Designing a nanobody against a bacterial AlpA family transcriptional regulator

Target, an AlpA family transcriptional regulator: MSTSTSEGQILTIKQVADYLKVTERTIYRLAAAKRIPAFKVGGTWRFSRADIDSWIKQQSMEALDPSREEEYTGKSQINDGERK

Starting nanobody, numbered sequentially along the chain: EVQLVESGGGVVQPGGSLRLSCAASGFTIDDYHMHWVRQAPGKGPEWVSSIISKEGRTLYADSVKGRFTISRDNSKNTLYLQMNSLRPEDTALYYCARTRFVLDPETLTLKQDIYSSQGTLVTVSS

The predicted pose of the binder on its target:
């Protein structure tokens, strides 16, 4: 039962929604579509803090890339969302 | 109308200290995720530190933990980075950024709405 670091912390939808500054409904939709690292415990969505922190870091690094001039478009391509 | 204006960069000796400021206008900084990012010559961007919106949770890269402190003063709408025990490898262009996730409901893709400052050069040399 070693909870030695924040890596083991489990977050709720509300905590992730506040963290990302989006609605809980948005987090629910992303989790259901497998667009954000998530798992279910007893029918309730849960999120590993370590996975979410890594996901946030990667999202921030990609967005802050100096070569992002044309990466920001009003239209994104979605591959993983189409599978499910 | 959105602006991020940095100050505090410059040349400093190894072991020295420097405080960067990033004054925001056109938005309230605790409504966004605020970040410090640096880019050393010839390298890609490296995340340094974040302060999470209203909660105020701070995160640090291992390379700066214990030496750098991110903070904000919401009454002045200003983000800070206190850098202590500076090393030559800390030499980089430092900039602040705000981020906010925006859902594209048609594609179920989270996009980031990002605004970055121009950056200020920090040079640590002896």
């Amino acid at each position: 039962m070693s909870t030695s670091t924040s890596e083991g912390q489990i977050l709720t939808i509300k905590q992730v929604a506040d963290y990302l500054k989006v609605t809980e409904r948005t987090i629910y939709r992303l989790a259901a579509a497998k667009r954000i690292p998530a798992f279910k415990v007893g029918g309730t969505w849960r999120f590993s803090r370590a996975d979410i922190d890594s996901w946030i870091k990667q999202q921030s690094m990609e967005a802050l890339d100096p070569s992002r001039e044309e990466e920001y478009t009003g239209k994104s391509q979605i591959n993983d969302g189409e599978r499910k | 109308e959105v602006q991020l204006v940095e100050s505090g960069g410059g040349v400093v000796q190894p072991g020295g200290s420097l405080r960067l400021s990033c004054a925001a206008s056109g938005f309230t900084i605790d409504d966004y995720h605020m970040h410090w990012v640096r880019q050393a010559p010839g390298k890609g961007p490296e995340w340094v530190s974040s302060i999470i919106s209203k909660e105020g949770r701070t995160l640090y890269a291992d390379s700066v933990k214990g030496r750098f402190t991110i903070s904000r003063d919401n009454s002045k709408n200003t983000l800070y980075l206190q850098m202590n025990s500076l090393r030559p490898e800390d030499t980089a262009l430092y900039y602040c950024a705000r981020t906010r996730f925006v859902l594209d409901p048609e594609t179920l893709t989270l996009k980031q709405d990002i605004y970055s400052s121009q950056g200020t050069l920090v040079t640590v040399s002896s």

All structures and outcomes here come from prediction rather than measurement, and real binding may differ.

1. Q: Binder S53, in CDR2, rests against K21 in a target loop. What does S53Y do? A: It brings a predicted gain, and this design becomes the parent for the next round. Y53 still meets K21, and the backbone of binder D31 now hydrogen bonds to that lysine. The ring probably offers the long lysine side chain more surface.

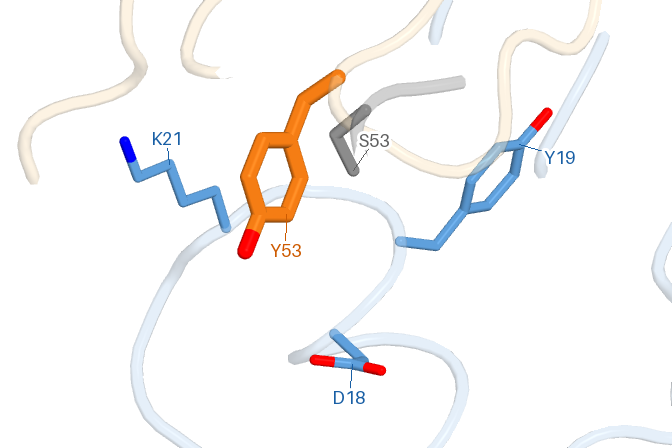
S53Y beside target D18, Y19 and K21, with the old side chain gray, the new one orange and target residues blue. Each close-up shows one of several predicted models, with close polar atoms joined by dashes; the description keeps to bonds found in a majority of the models.

2. Q: Binder R57 touches target Y19, forms salt bridges with E7 and D53, and lies against the like-charged R49. How does R57Q fare? A: The predicted effect is neutral, so the parent stays. Q57 keeps only the Y19 contact, and binder E55 loses its bridge to R49. Relief from repulsion may offset the lost attractions.

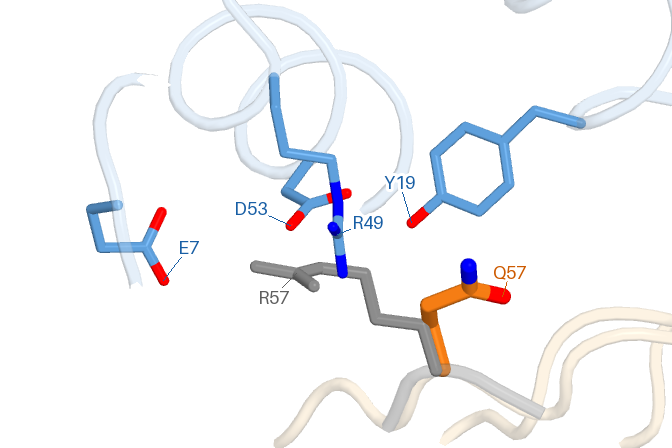
R57Q with target E7, Y19, R49 and D53.

3. Q: In CDR3, binder L103 touches target T26, while P105 just grazes R29. What follows from L103F with P105E? A: The calculation favors the pair, and both are carried forward. F103 spreads across the helical T26, R29 and L30, and E105 forms a salt bridge with R29. Broader packing and complementary charge could each contribute.

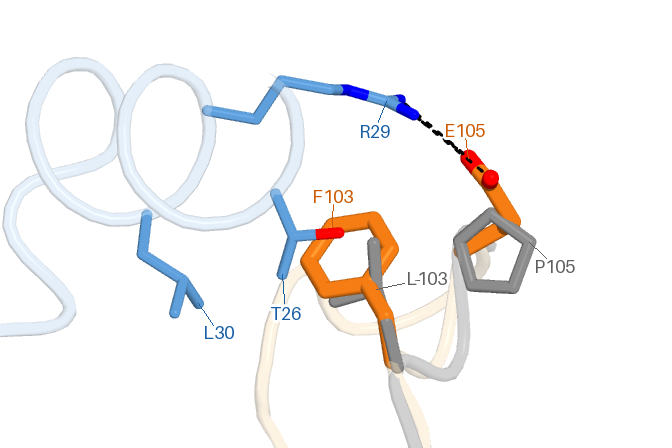
L103F and P105E with target T26, R29 and L30.

4. Q: Binder F101 lies against target L20 and Q59, and binder L108 against A33. What about F101W with L108Q? A: This is a predicted loss, and neither is kept. W101 additionally reaches target V22 and W55, but Q108 only skims R29 and R35. Lost leucine packing or an awkwardly large ring could be responsible.

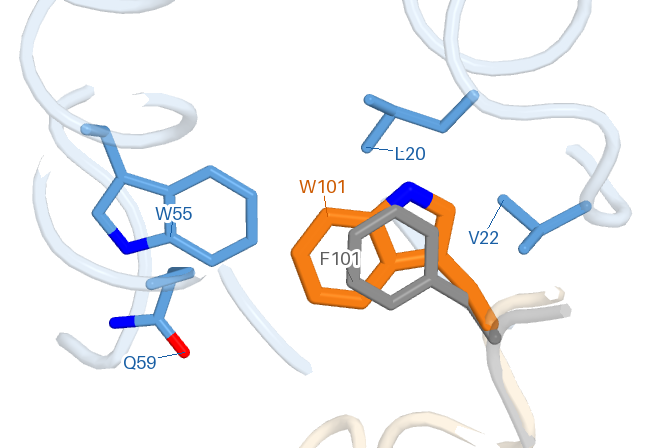
F101W with target L20, V22, W55 and Q59.

5. Q: Binder E55 touches target Y19 and forms a salt bridge with R49. Does shortening it through E55D matter? A: Essentially no change is predicted, and E55 stays. D55 retains Y19 but loses the bridge, suggesting that this charge pair adds little.

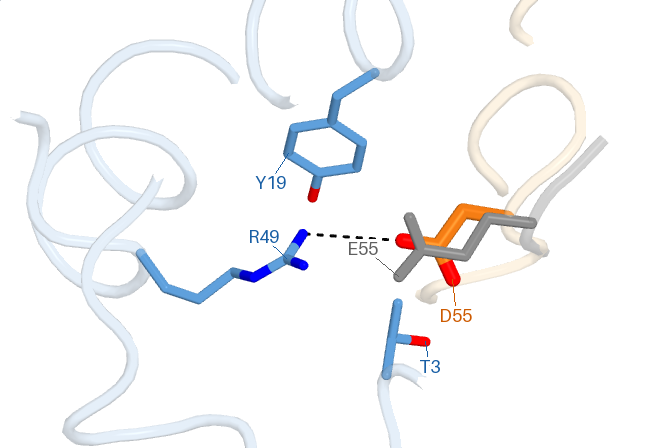
E55D with target T3, Y19 and R49, the old binder laid onto the new pose.

6. Q: What happens when F101I replaces the binder ring that contacts target L20 and Q59? A: The mutation is strongly disfavored by the calculation and is dropped. The binder cannot be placed reliably, so its new contacts are unknown. A smaller, branched side chain may fail to fill the ring's space.

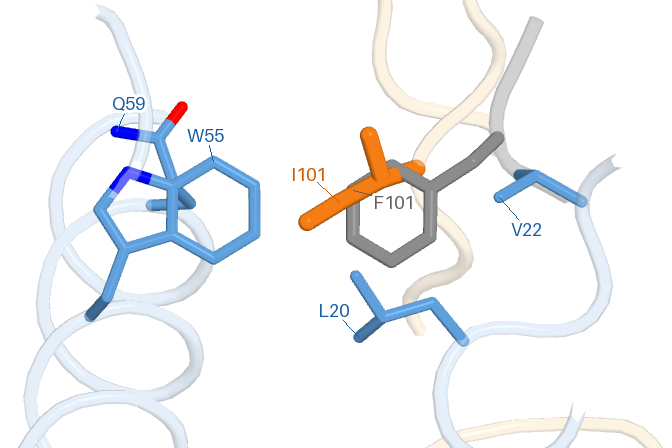
F101I with target L20, V22, W55 and Q59.

7. Q: Binder F103 covers target T26, R29 and L30, and E105 pairs with R29. How do F103R and E105N fare together? A: They are expected to hurt badly, and the parent stands. R103 puts positive charge near R29, while N105 finds no lasting partner. Repulsion, lost packing and the missing salt bridge are all plausible causes.

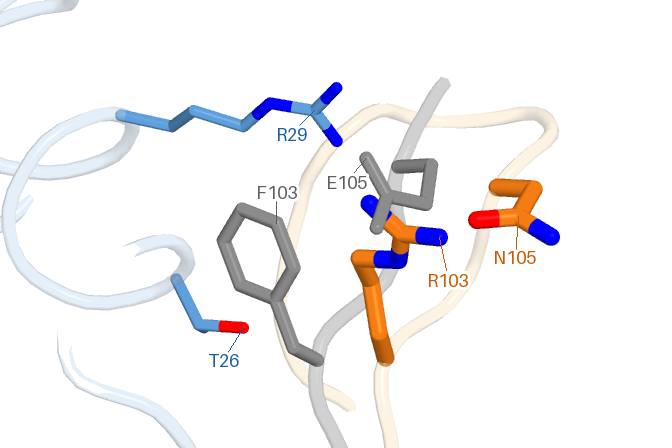
F103R and E105N with target T26 and R29, the old binder laid onto the new pose.

8. Q: Binder R57 contacts target Y19, R49 and D53, and F103 contacts T26, R29 and L30. What comes of R57Y with F103M? A: The predicted effect is negative, so both are discarded. Y57 keeps Y19 and R49 without the D53 salt bridge, and M103 keeps R29 and L30 without T26. Flexible methionine may cover the helix less well, though the mutations are not separated.

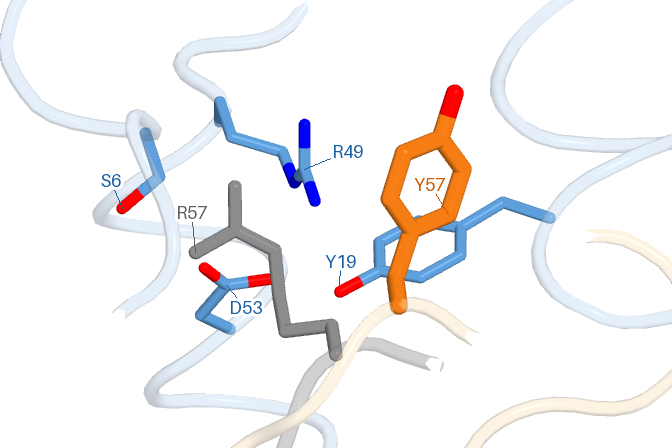
R57Y with target S6, Y19, R49 and D53.

9. Q: Binder E55 meets target Y19 and R49, while F103 spans T26, R29 and L30. What does E55D with F103P do? A: A large predicted loss leaves the parent in place. D55 keeps both partners here, but P103 touches only T26. Since E55D alone is neutral, proline is the likely cause, through reduced packing or a constrained loop backbone.

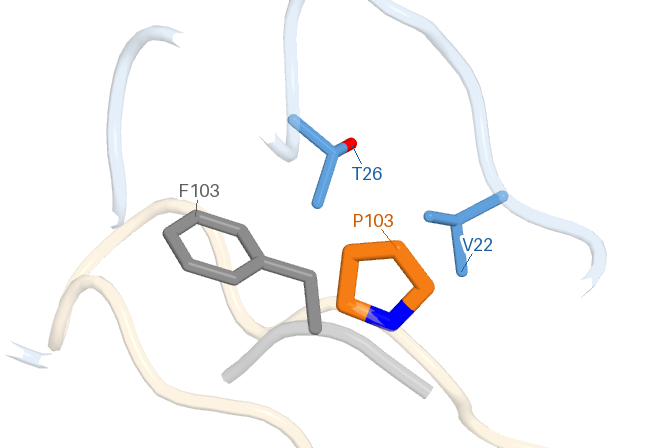
F103P with target V22 and T26, the old binder laid onto the new pose.

10. Q: Binder L59, on the strand after the CDR2 loop, sits against D53 and I56 of a target helix. How does L59R fare? A: Its predicted effect is strongly negative, and leucine stays. No dependable arrangement of the complex emerges. Despite the acidic D53 nearby, this spot may need a nonpolar partner for I56.

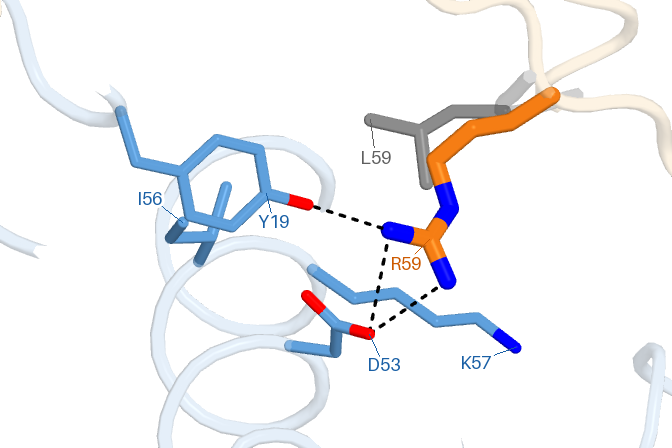
L59R with target Y19, D53, I56 and K57.

11. Q: Binder L59 touches target D53 and I56, and F103 touches T26, R29 and L30. What about L59N with F103L? A: The calculation disfavors this pair, which is set aside. N59 hardly reaches D53 and I56, and L103 retains only T26. Thinner packing at either site could explain the result.

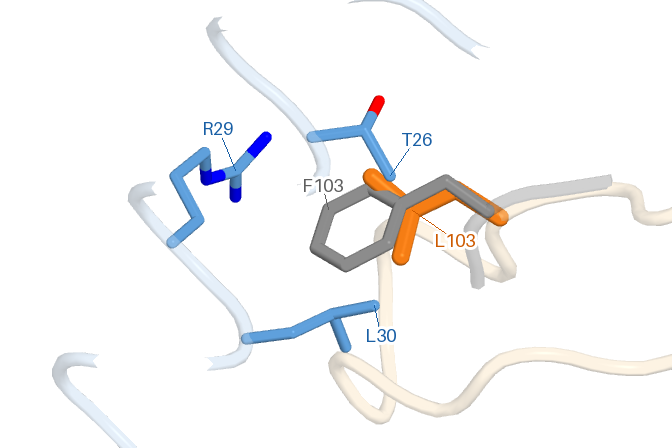
F103L with target T26, R29 and L30.

12. Q: Binder F103 lies over target T26, R29 and L30, with L108 against A33. What follows from F103N with L108T? A: The pair is expected to hurt greatly and is not kept. The binder shifts, with N103 touching target V22 and hydrogen bonding to T23 and T26, while T108 still meets A33. Binder E105 and D62 lose their salt bridges. The new hydrogen bonds apparently cannot make up for what is lost.

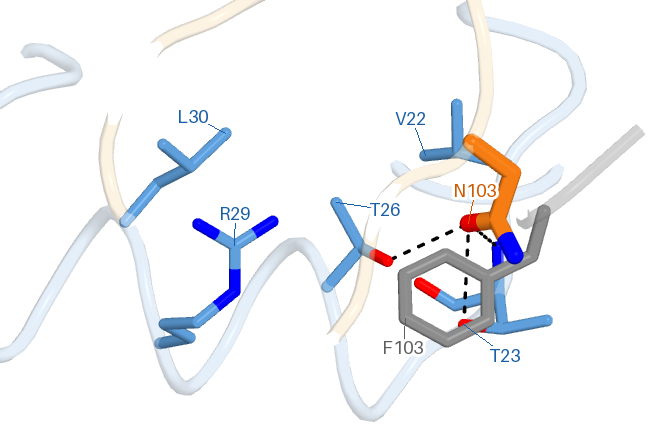
F103N with target V22, T23, T26, R29 and L30.

13. Q: Binder Y53 touches target D18 and K21 and hydrogen bonds to the D18 backbone, while L59 meets target D53 and I56. What do Y53F and L59D do? A: The predicted loss is large, and both are dropped. The binder's placement is too uncertain to assign contacts. Removing the tyrosine hydroxyl may matter, as may swapping leucine for an acid beside target D53.

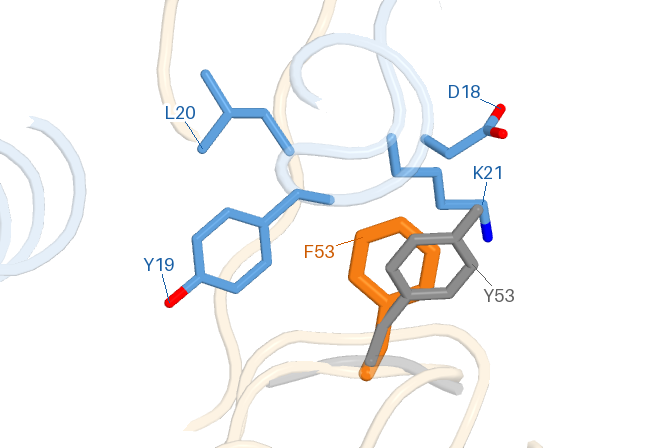
Y53F with target D18, Y19, L20 and K21, the variant laid onto the parent's pose.

14. Q: Binder I52, in CDR2, rests on target Y19. What is the effect of I52M? A: It is expected to help and joins the parent. M52 keeps Y19 and also reaches target I56. Its longer nonpolar chain seems to span the two, although binder D62 loses its bridge to target K57 and F101 leaves Q59.

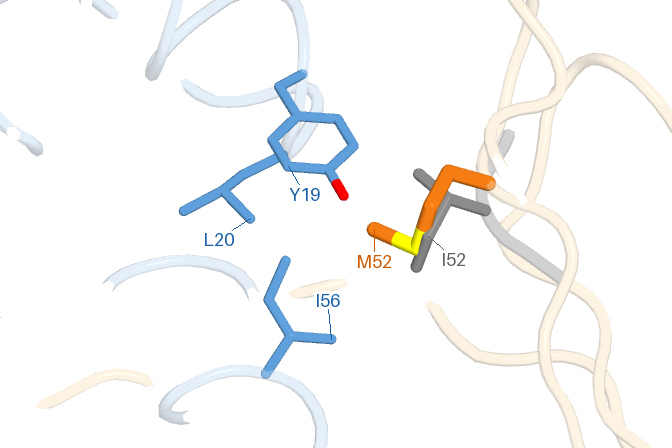
I52M with target Y19, L20 and I56.

15. Q: Binder H33, in CDR1, touches target L20 and hydrogen bonds to its backbone. How does H33F fare? A: The result is a predicted loss, so histidine remains. F33 still touches L20, but its ring cannot form the hydrogen bond, which probably accounts for the difference.

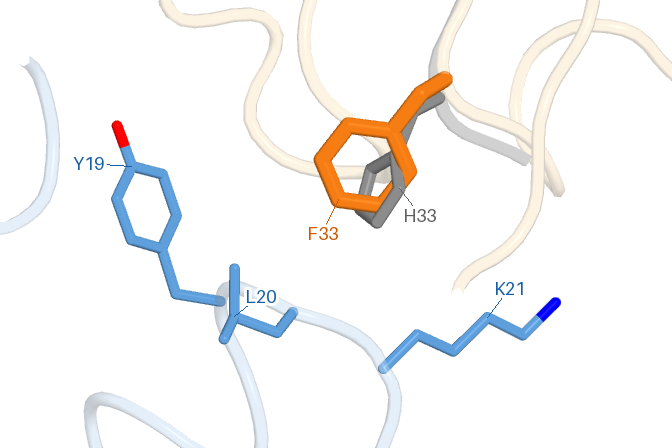
H33F with target Y19, L20 and K21.

16. Q: Binder S50 only brushes target S60, while Q112 touches A63 and hydrogen bonds to the Q59 backbone. What comes of S50V with Q112L? A: The predicted effect is positive, and both enter the parent. V50 has no consistent target contact, and L112 keeps A63 without the hydrogen bond. Elsewhere, binder F101 gains target W55 and D62 regains its bridge to K57. Leucine may suit the nonpolar A63, or valine may act indirectly, so neither gets sole credit.

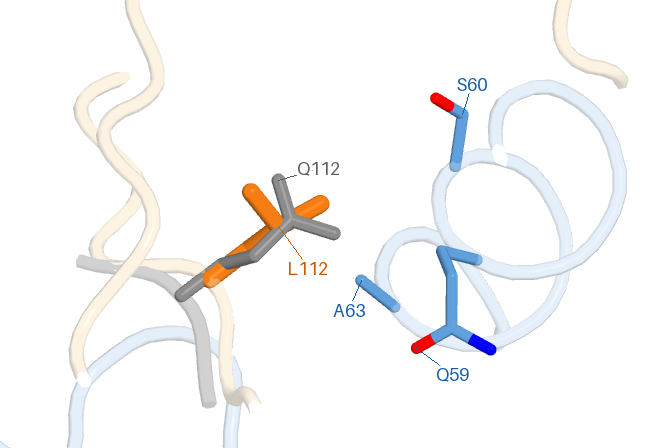
Q112L with target Q59, S60 and A63.

17. Q: Binder R57 now hydrogen bonds to target S6 and Y19, pairs with D53 and lies against R49. What does R57S do? A: The calculation is indifferent, and arginine stays. S57 touches Y19 and hydrogen bonds to R49. That bond and reduced repulsion may balance the interactions given up.

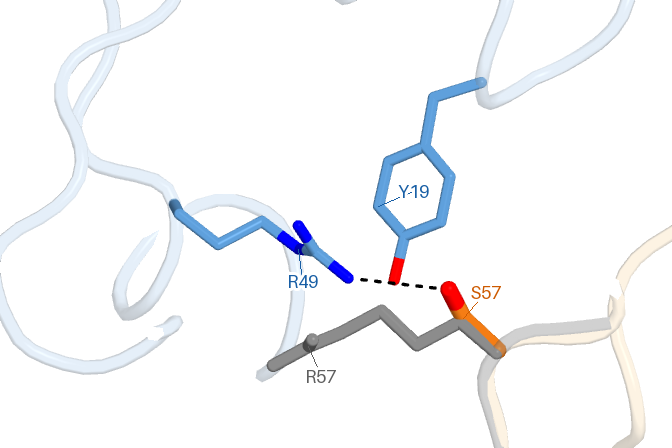
R57S with target Y19 and R49, the old binder laid onto the new pose.

The best design overall comes from round 16. It carries S50V, I52M, S53Y, L103F, P105E and Q112L, and shows a large predicted gain over the start, with a confidently modelled interface.

Final nanobody: EVQLVESGGGVVQPGGSLRLSCAASGFTIDDYHMHWVRQAPGKGPEWVSVIMYKEGRTLYADSVKGRFTISRDNSKNTLYLQMNSLRPEDTALYYCARTRFVFDEETLTLKLDIYSSQGTLVTVSS

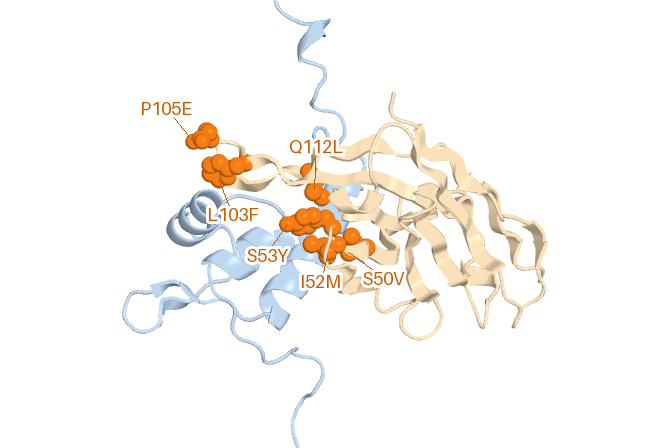
The final complex, with the target pale blue, the binder pale orange and side chains that differ from the start as orange spheres.

For this target, the predictions favor broad nonpolar packing on its helices, supported by well-placed polar groups. In CDR3, that means phenylalanine at binder 101 against target L20 and W55, and at 103 across T26, R29 and L30, alongside a glutamate at 105 facing R29. In and near CDR2, they favor methionine at 52 between target Y19 and I56, tyrosine at 53 against D18 and K21, and leucine at 59 on I56. Binder H33 supplies a hydrogen bond to the target backbone, and V50 and L112 are favored as a pair. Binder V37, W47, L110 and I114 add further modelled packing but are untested.

Binder positions 55 and 57 tolerate the polar replacements tried singly, with no predicted gain. The predictions argue against isoleucine at 101, charge at 59 and removing the hydrogen bonding group at 33. They also discourage giving up the ring at 103, especially for proline, asparagine or an arginine near target R29, although that evidence comes from paired mutations.